The target was a flavodoxin-like fold domain-containing protein from Bacillales.

Target sequence: MKVLVIVAHPNLDASNVNRAWAEELLKHDNITVHELYKSYPNGQIDVEKEQALCESHDRIVWQFPFYWYSSPPLMKQWLDSVLTYGWAYGPGGGRLRGKELMLAVSTGSPQEKYQAGGFNHYSMSELLKPFQATSNLLGMTYLPAFVFHGAMGAEENAIQNGVKEYVSYLLK

Starting minibinder: ESERRRLVREEFRGYSERQLQALLDAVDKDGSAMEIEPALDGDVHAVHAMGTPEDREELRRLLREAIAARQ

Here is the predicted structure of the unmutated complex.
């Protein structure tokens, strides 16, 4: 099984969680780590290259920090630019059909804030439903998301335990 | 004393001293919520509610108060 991890972090080097995740994934021969902000600092996505990259993998992971109940903007731009009529859907489309999709998301706030009655009112599963809808439209198999809560001030041992869980979850 | 102050305190409920200190350090170094978020690997929404220097100073005061309460 070949896994493509598309990392959408605007400053991965400053990250505590997303950087640790990406560094560990690079140790696995069957995992391709693709850093969007590094590849496209001007935001000019090479659609054909991205489409070819997706086609050559069995599982696609969208990895990003949770900003404004969503992804960083380049992840959204990737979705809008790469998932074209005649490739992703429509006549001649469906090129992602049967491939697996997993989200890998970090939050700044603790898990208790992401629930009914919590500060953010909704669970991460509820807030991530636009990505699930996208997956369903494309005919992909939507896997349960991997979420690391409380990245703000996280201790190094919590980060490293999260890394181990992430790799295990991602390769299941 | 406002509805804003109450909401910020509700967000702080359940934060550890370590998490509050990390937020305070970020607020002290940065005048913009957007510049904080890449380093934090996700949003902390109290920062977005504090757009003026006065609002940011009030946020610092509330954070120090919350930290002191946990000590």
């Amino acid at each position: 099984m070949k896994v493509l991890v598309i990392v959408a972090h605007p400053n991965l080097d400053a990250s505590n969680v997303n950087r640790a995740w990406a560094e560990e994934l690079l140790k696995h021969d069957n995992i391709t780590v693709h850093e969007l902000y590094k590849s496209y600092p001007n935001g000019q996505i090479d659609v054909e290259k991205e489409q070819a990259l997706c086609e050559s993998h069995d599982r696609i992971v969208w990895q990003f920090p949770f900003y404004w109940y969503s992804s960083p903007p380049l992840m959204k731009q990737w979705l809008d630019s790469v998932l074209t009529y005649g490739w992703a859907y429509g006549p001649g489309g469906g090129r992602l059909r049967g491939k697996e999709l997993m989200l890998a998301v970090s939050t700044g706030s603790p898990q208790e804030k992401y629930q009914a009655g919590g500060f953010n009112h909704y669970s991460m599963s509820e807030l991530l439903k636009p990505f699930q809808a996208t997956s369903n439209l494309l005919g992909m198999t939507y896997l349960p998301a991997f979420v690391f809560h409380g990245a703000m001030g996280a201790e190094e041992n919590a980060i490293q335990n999260g890394v181990k869980e992430y790799v295990s979850y991602l390769l299941k | 004393e406002s509805e804003r102050r109450r909401l910020v305190r509700e967000e702080f409920r359940g934060y550890s001293e370590r998490q509050l200190q990390a937020l305070l350090d970020a607020v002290d170094k940065d005048g913009s919520a957007m510049e904080i978020e890449p380093a934090l690997d996700g949003d902390v929404h109290a920062v977005h509610a504090m757009g003026t220097p006065e609002d940011r100073e009030e946020l610092r005061r509330l954070l120090r108060e919350a930290i002191a309460a946990r000590q």

The structures and binding effects described here may be plausible, but all were computed and none was measured.

## Step 1: E11F + R18K

Making E11F + R18K lowered predicted binding, so the starting sequence remained the working design, the best so far. The binder's Glu11, in helix 1, had rested against target Phe119 and hydrogen-bonded through its backbone to target Lys113. Its Arg18, in helix 2, had bonded to the backbone of target Gly153 and Ala154. Lysine may have replaced those bonds poorly, but the variant could not be placed reliably, and either mutation could have been responsible.

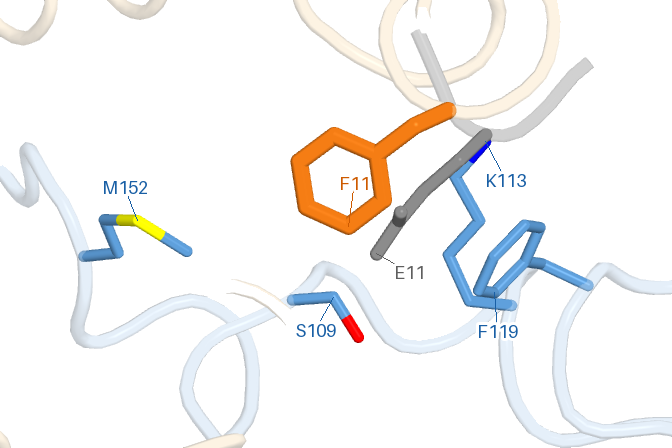
E11F, with the old side chain in gray, the new one in orange, and target Ser109, Lys113, Phe119 and Met152 in blue. Only one of the repeated predictions is pictured each time, with dashes for its possible hydrogen bonds; some don't hold up in repeat predictions, and the text doesn't count them.

## Step 2: P38A

Checked in silico, P38A looked like a major upgrade, and it joined the working design. Proline and alanine at this helix 3 position both made a backbone hydrogen bond to target His9, while binder Val44 lost contact with target Gly108. The contacts therefore did not explain the gain. Removing proline's rigid ring may have let the backbone settle more comfortably.

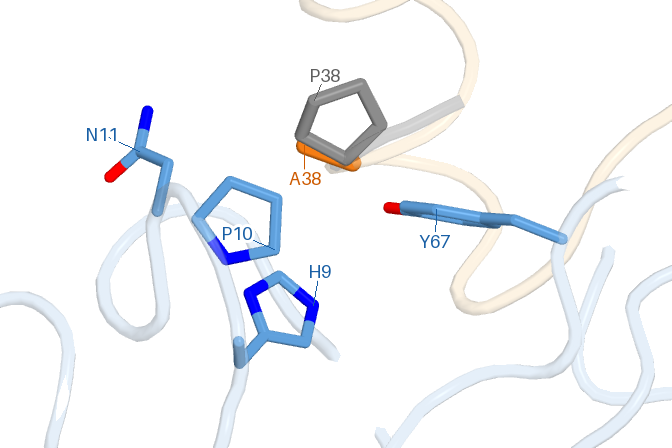
P38A beside target His9, Pro10, Asn11 and Tyr67.

## Step 3: R5E + H45F

The bottom line on R5E + H45F was essentially unchanged predicted binding, and neither was kept. Binder position 5, in helix 1, had no lasting target contact either way. In helix 4, His45 had leaned on target Tyr69 and Phe119, whereas phenylalanine kept only Phe119. New contacts elsewhere, with target Tyr67 and Gly108, may have offset that loss.

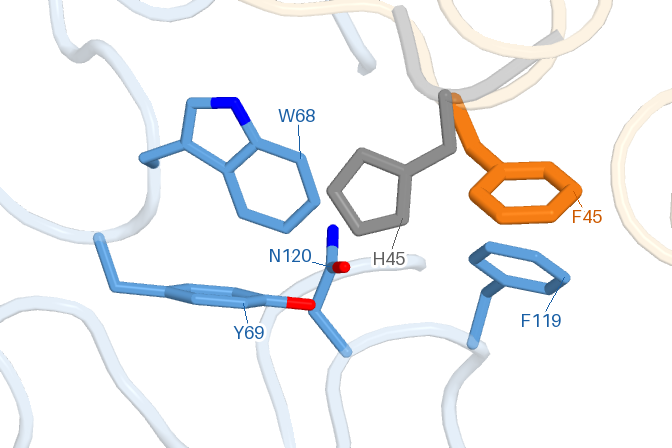
H45F with target Trp68, Tyr69, Phe119 and Asn120.

## Step 4: Y15V

With Y15V in place, the binder was predicted to fall far short of the working design. Its Tyr15, in the loop after helix 1, had hydrogen-bonded to target Ser109 and nestled against Pro110, Lys113 and Met152 as well. The variant had no dependable bound structure, but short, branched valine probably could not span that surface.

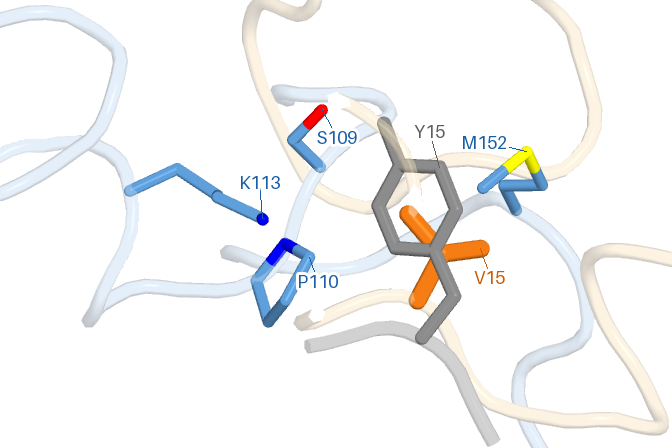
Y15V laid onto the earlier design's pose, with target Ser109, Pro110, Lys113 and Met152.

## Step 5: L7R + D30Y

Predicted affinity for the L7R + D30Y variant went up, and both mutations were carried forward. In binder helix 1, Leu7 had only grazed target Phe119, while arginine lay against it, a pairing that suits a long, positively charged side chain and an aromatic ring. Binder loop position 30 went from no steady contact to brushing target Ala14. Either mutation could have supplied the benefit.

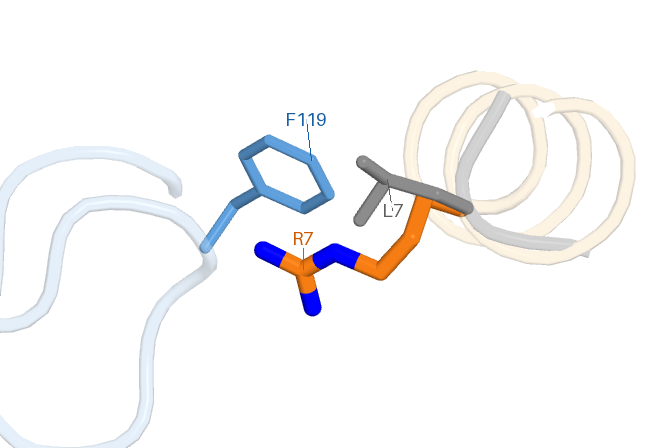
L7R next to target Phe119.

## Step 6: Y15F + D41Y

Judged against the working design, Y15F + D41Y diminished predicted binding. Binder Phe15 kept tyrosine's packing but lacked the hydroxyl that had bonded to target Ser109.

More changed in the loop after binder helix 3. There Asp41 had hydrogen-bonded to target His9, Ser15 and Asn18, and to the backbone from Asn16 through Asn18. Tyrosine gave all this up and rested on target Met152. Losing that network seemed the likelier cause, though the two mutations were not separated.

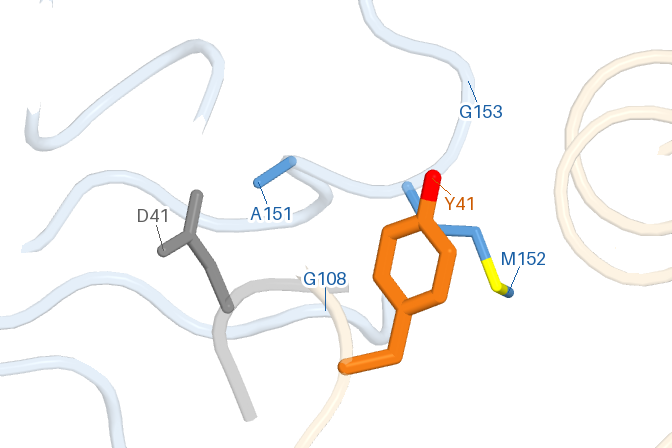
D41Y, with the old binder laid onto the new pose, near target Gly108, Ala151, Met152 and Gly153.

## Step 7: L23V + A38Q

Introducing L23V + A38Q sent predicted binding sharply down. In binder helix 2, Leu23 had packed against target Met152, which the shorter valine scarcely reached. Binder Gln38 kept the backbone bond to target His9, lost the one to Tyr67, and pressed against Pro10 and Asn11. Thinner hydrophobic packing, crowding at position 38, or both could have accounted for the drop.

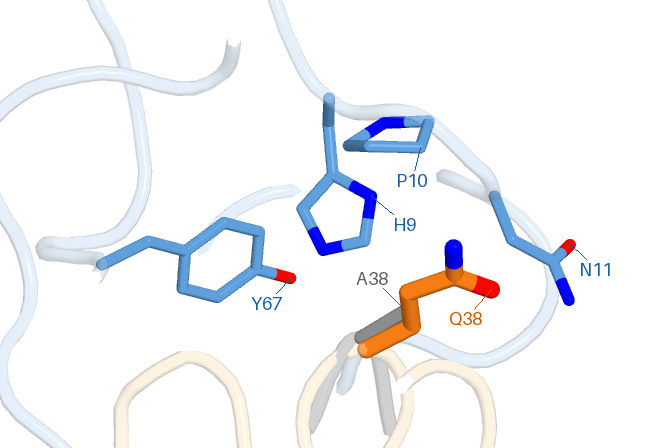
A38Q among target His9, Pro10, Asn11 and Tyr67.

## Step 8: E11I + D41S

In silico, E11I + D41S looked like a severe downgrade. The pair replaced binder Glu11, which had lain against target Phe119, and binder Asp41, with its hydrogen bonds around target Ser15. No trustworthy pose emerged. Serine, shorter and uncharged, plausibly could not sustain the aspartate's network, although isoleucine may have added to the cost.

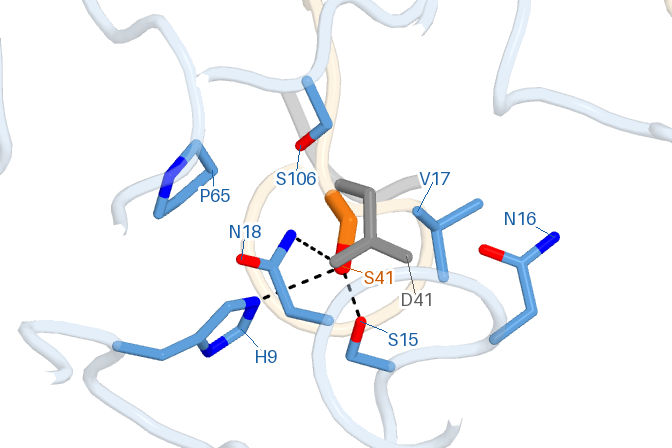
D41S with target His9, Ser15, Asn16, Val17, Asn18 and Ser106.

## Step 9: E37A + D41H

The verdict on E37A + D41H was much poorer predicted binding. Binder Glu37, in helix 3, had rested on target Tyr67, and alanine offered less surface for that ring. At binder position 41, histidine brought a bulkier, mostly neutral ring to a site that had held a compact carboxylate. Both explanations were inferences, since the variant's position on the target was uncertain.

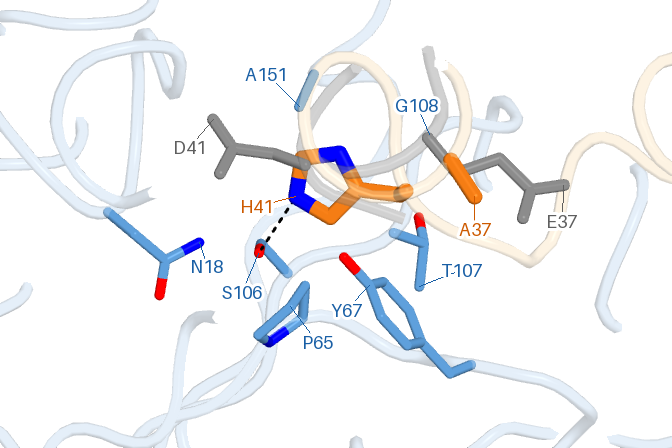
E37A + D41H near target Asn18, Pro65, Tyr67, Ser106 and Ala151.

## Step 10: R18K + D41S

Carrying R18K + D41S, the binder badly underperformed the working design in the predictions and found no convincing pose. Both of the original binder side chains had bonded to target backbone, Arg18 at Gly153 and Ala154, and Asp41 from Asn16 through Asn18. Such bonds depend on reach and angle, which the replacements may not have matched. Serine at 41 had now fared poorly with different partners, casting suspicion on it without isolating it.

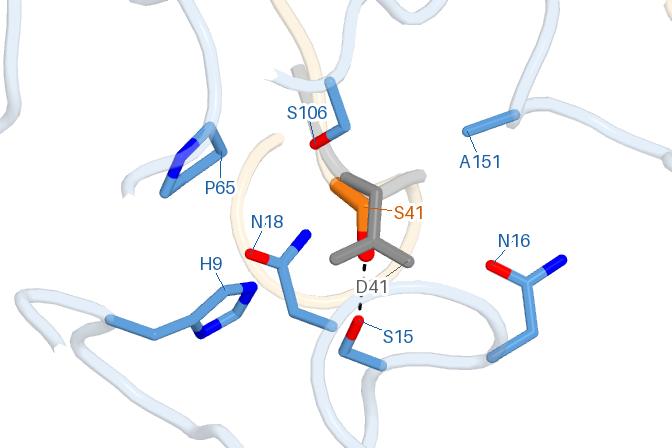
D41S beside target His9, Ser15, Asn16, Asn18, Ser106 and Ala151.

## Step 11: A38T

Computed affinity for the A38T variant went down. Binder Thr38 preserved the backbone bonds to target His9 and Tyr67, added a side-chain bond to Tyr67, and touched Pro10 and Asn11. On contacts alone, that would have suggested an improvement. One reading, consistent with the proline and glutamine variants, was that this spot had little room for anything larger than alanine.

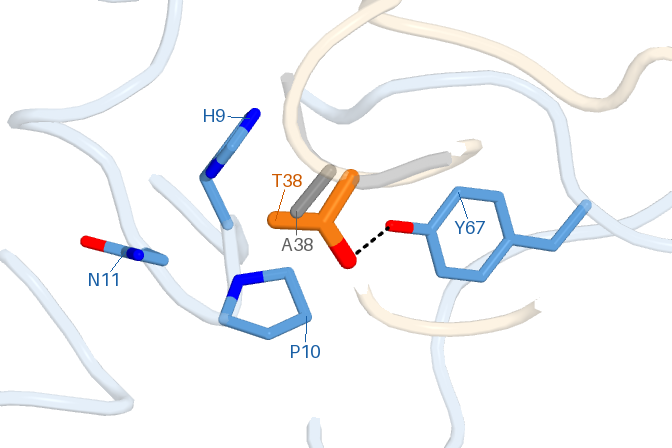
A38T with target His9, Pro10, Asn11 and Tyr67.

## Step 12: D41N

Compared with the working design, D41N greatly weakened modelled binding. Asparagine is nearly the same shape as aspartate, and binder Asn41 still hydrogen-bonded to target His9, Ser15 and Asn18, as well as Asn16. What disappeared were the bonds to the target backbone from Asn16 through Asn18, along with binder Arg7's contact with target Phe119.

This was the cleanest evidence on position 41. A run of backbone NH groups at the start of a helix makes a natural cradle for an anion, so the negative charge itself probably mattered.

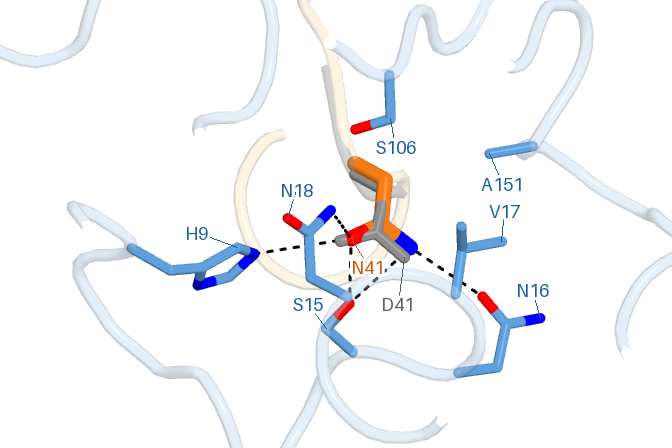
D41N among target His9, Ser15, Asn16, Val17 and Asn18.

## Step 13: R5V + M34E

Making R5V + M34E raised predicted binding, and both entered the working design. Binder position 5 still had no regular partner on the target, and position 34, in helix 3, only skimmed target Tyr67 before and after. The contacts offered no explanation. Both mutations made the binder more negative, so longer-range electrostatics may have contributed, as might an effect on its own fold.

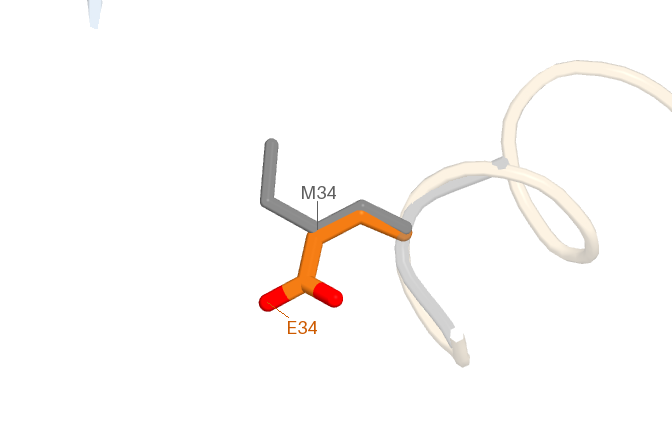
M34E, with no target residue near enough to be drawn.

## Step 14: Y15M

Checked computationally, Y15M looked like a wash, and tyrosine stayed. Binder Met15 lost the hydrogen bond to target Ser109 but still lay against Pro110, Lys113 and Met152. Set beside the valine result, this suggested that the position needed reach and nonpolar surface more than a hydroxyl or an aromatic ring.

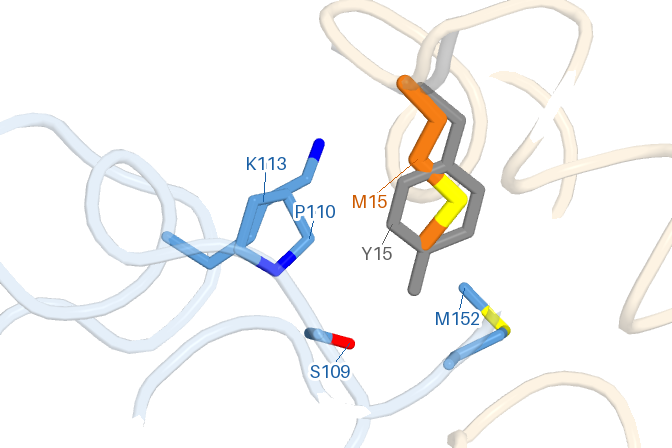
Y15M against target Ser109, Pro110, Lys113 and Met152.

## Step 15: A39I + G42I

The upshot of A39I + G42I was far poorer predicted binding, with no reliable model of the complex. Binder Ala39, in helix 3, had lightly touched target Ala14 and Ser15. Gly42, in the following binder loop, had sat close to target Pro65 through Tyr67 and Ser106 through Gly108. Light contact need not mean spare room, and a bulky isoleucine at either position may have kept the neighboring Asp41 from seating.

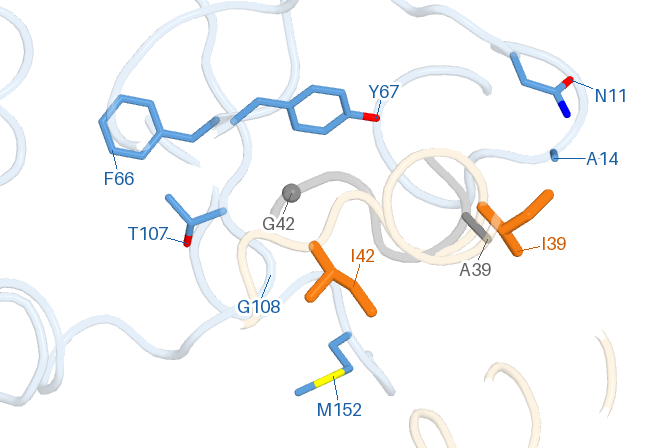
A39I + G42I with target Asn11, Ala14, Phe66, Tyr67, Thr107 and Gly108.

## Step 16: A39L

With A39L in place, the binder was predicted to underperform the working design. The larger side chain bought no real packing, merely brushing target Ala14 and Asn16 where alanine had brushed Ala14 and Ser15. Binder His45 also lost contact with target Phe119, perhaps because the extra bulk nudged the binder's position.

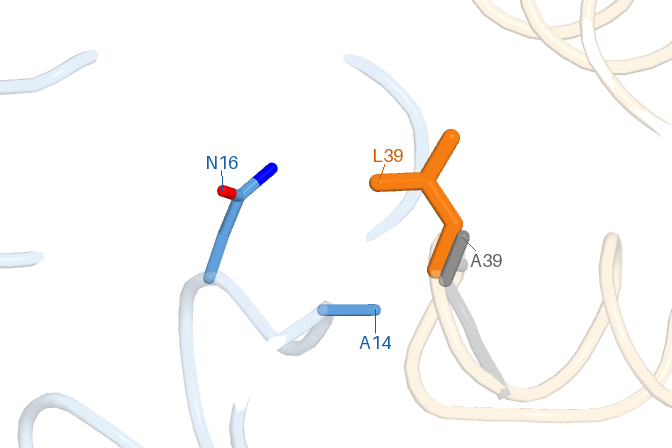
A39L near target Ala14 and Asn16.

## Step 17: E34Q + D41P

Predicted affinity for the E34Q + D41P variant fell steeply, and its pose was unresolved. Binder Glu34 had made only glancing contact with target Tyr67, whereas Asp41 had held its side-chain network plus a backbone bond to target Ser106. Proline has neither a carboxylate nor a backbone NH, making it the more likely culprit, though E34Q could not be cleared.

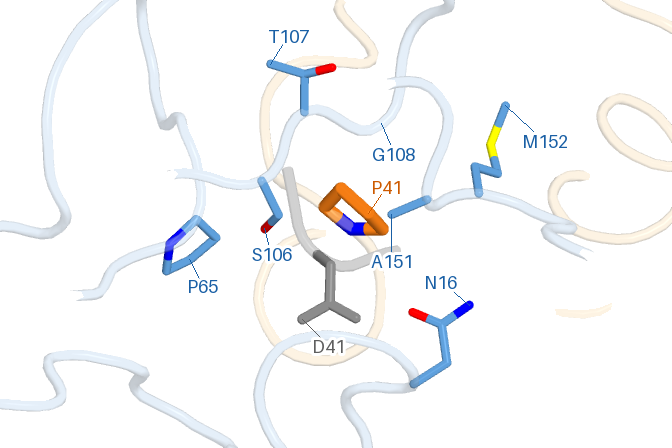
D41P with target Asn16, Pro65, Ser106, Thr107, Gly108, Ala151 and Met152.

## What the predictions favored

The best design carried R5V + L7R + D30Y + M34E + P38A. It was predicted to bind far better than the start, with a confidently modelled interface.

Final sequence: ESERVRRVREEFRGYSERQLQALLDAVDKYGSAEEIEAALDGDVHAVHAMGTPEDREELRRLLREAIAARQ

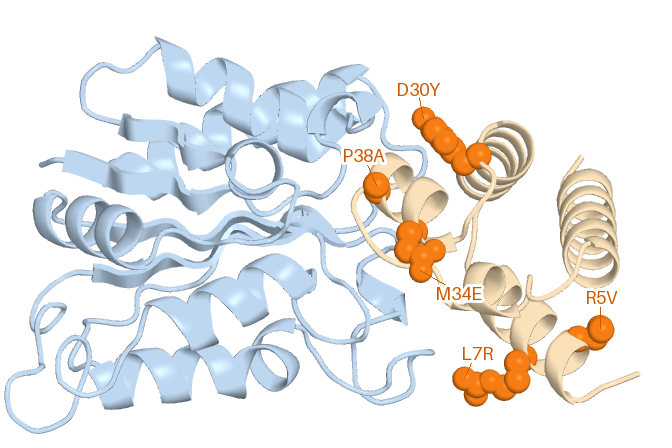
The whole final complex, with the target in pale blue, the binder in pale orange, and side chains that differ from the start as orange spheres.

Above all, the predictions favored aspartate at binder position 41, facing target His9 and Ser15 through Asn18. Every variant that replaced it did worse, including the lone change to asparagine. Nearby, they favored small binder residues: alanine at 38 and 39 and, less certainly, glycine at 42. Binder Asp43, never varied, extended this patch along target Phe66, Tyr67 and Trp68.

Binder position 15 did best with a long, largely nonpolar side chain, tyrosine or methionine, covering target Pro110, Lys113 and Met152. Binder Gln19, Ala22, Leu23 and Leu40 also gathered around that target methionine, while binder Arg7, Glu10, Glu11 and His45 surrounded target Phe119, and binder Arg18 bonded to the backbone of target Gly153. The case for arginine at 7 and 18 and leucine at 23 rested only on paired mutations, as did that for the peripheral Val5, Tyr30 and Glu34.

The predictions argued against removing the charge at 41, shortening 15 to valine, putting proline at 38, or adding bulk at 38 and 39, even where a larger side chain made more contacts.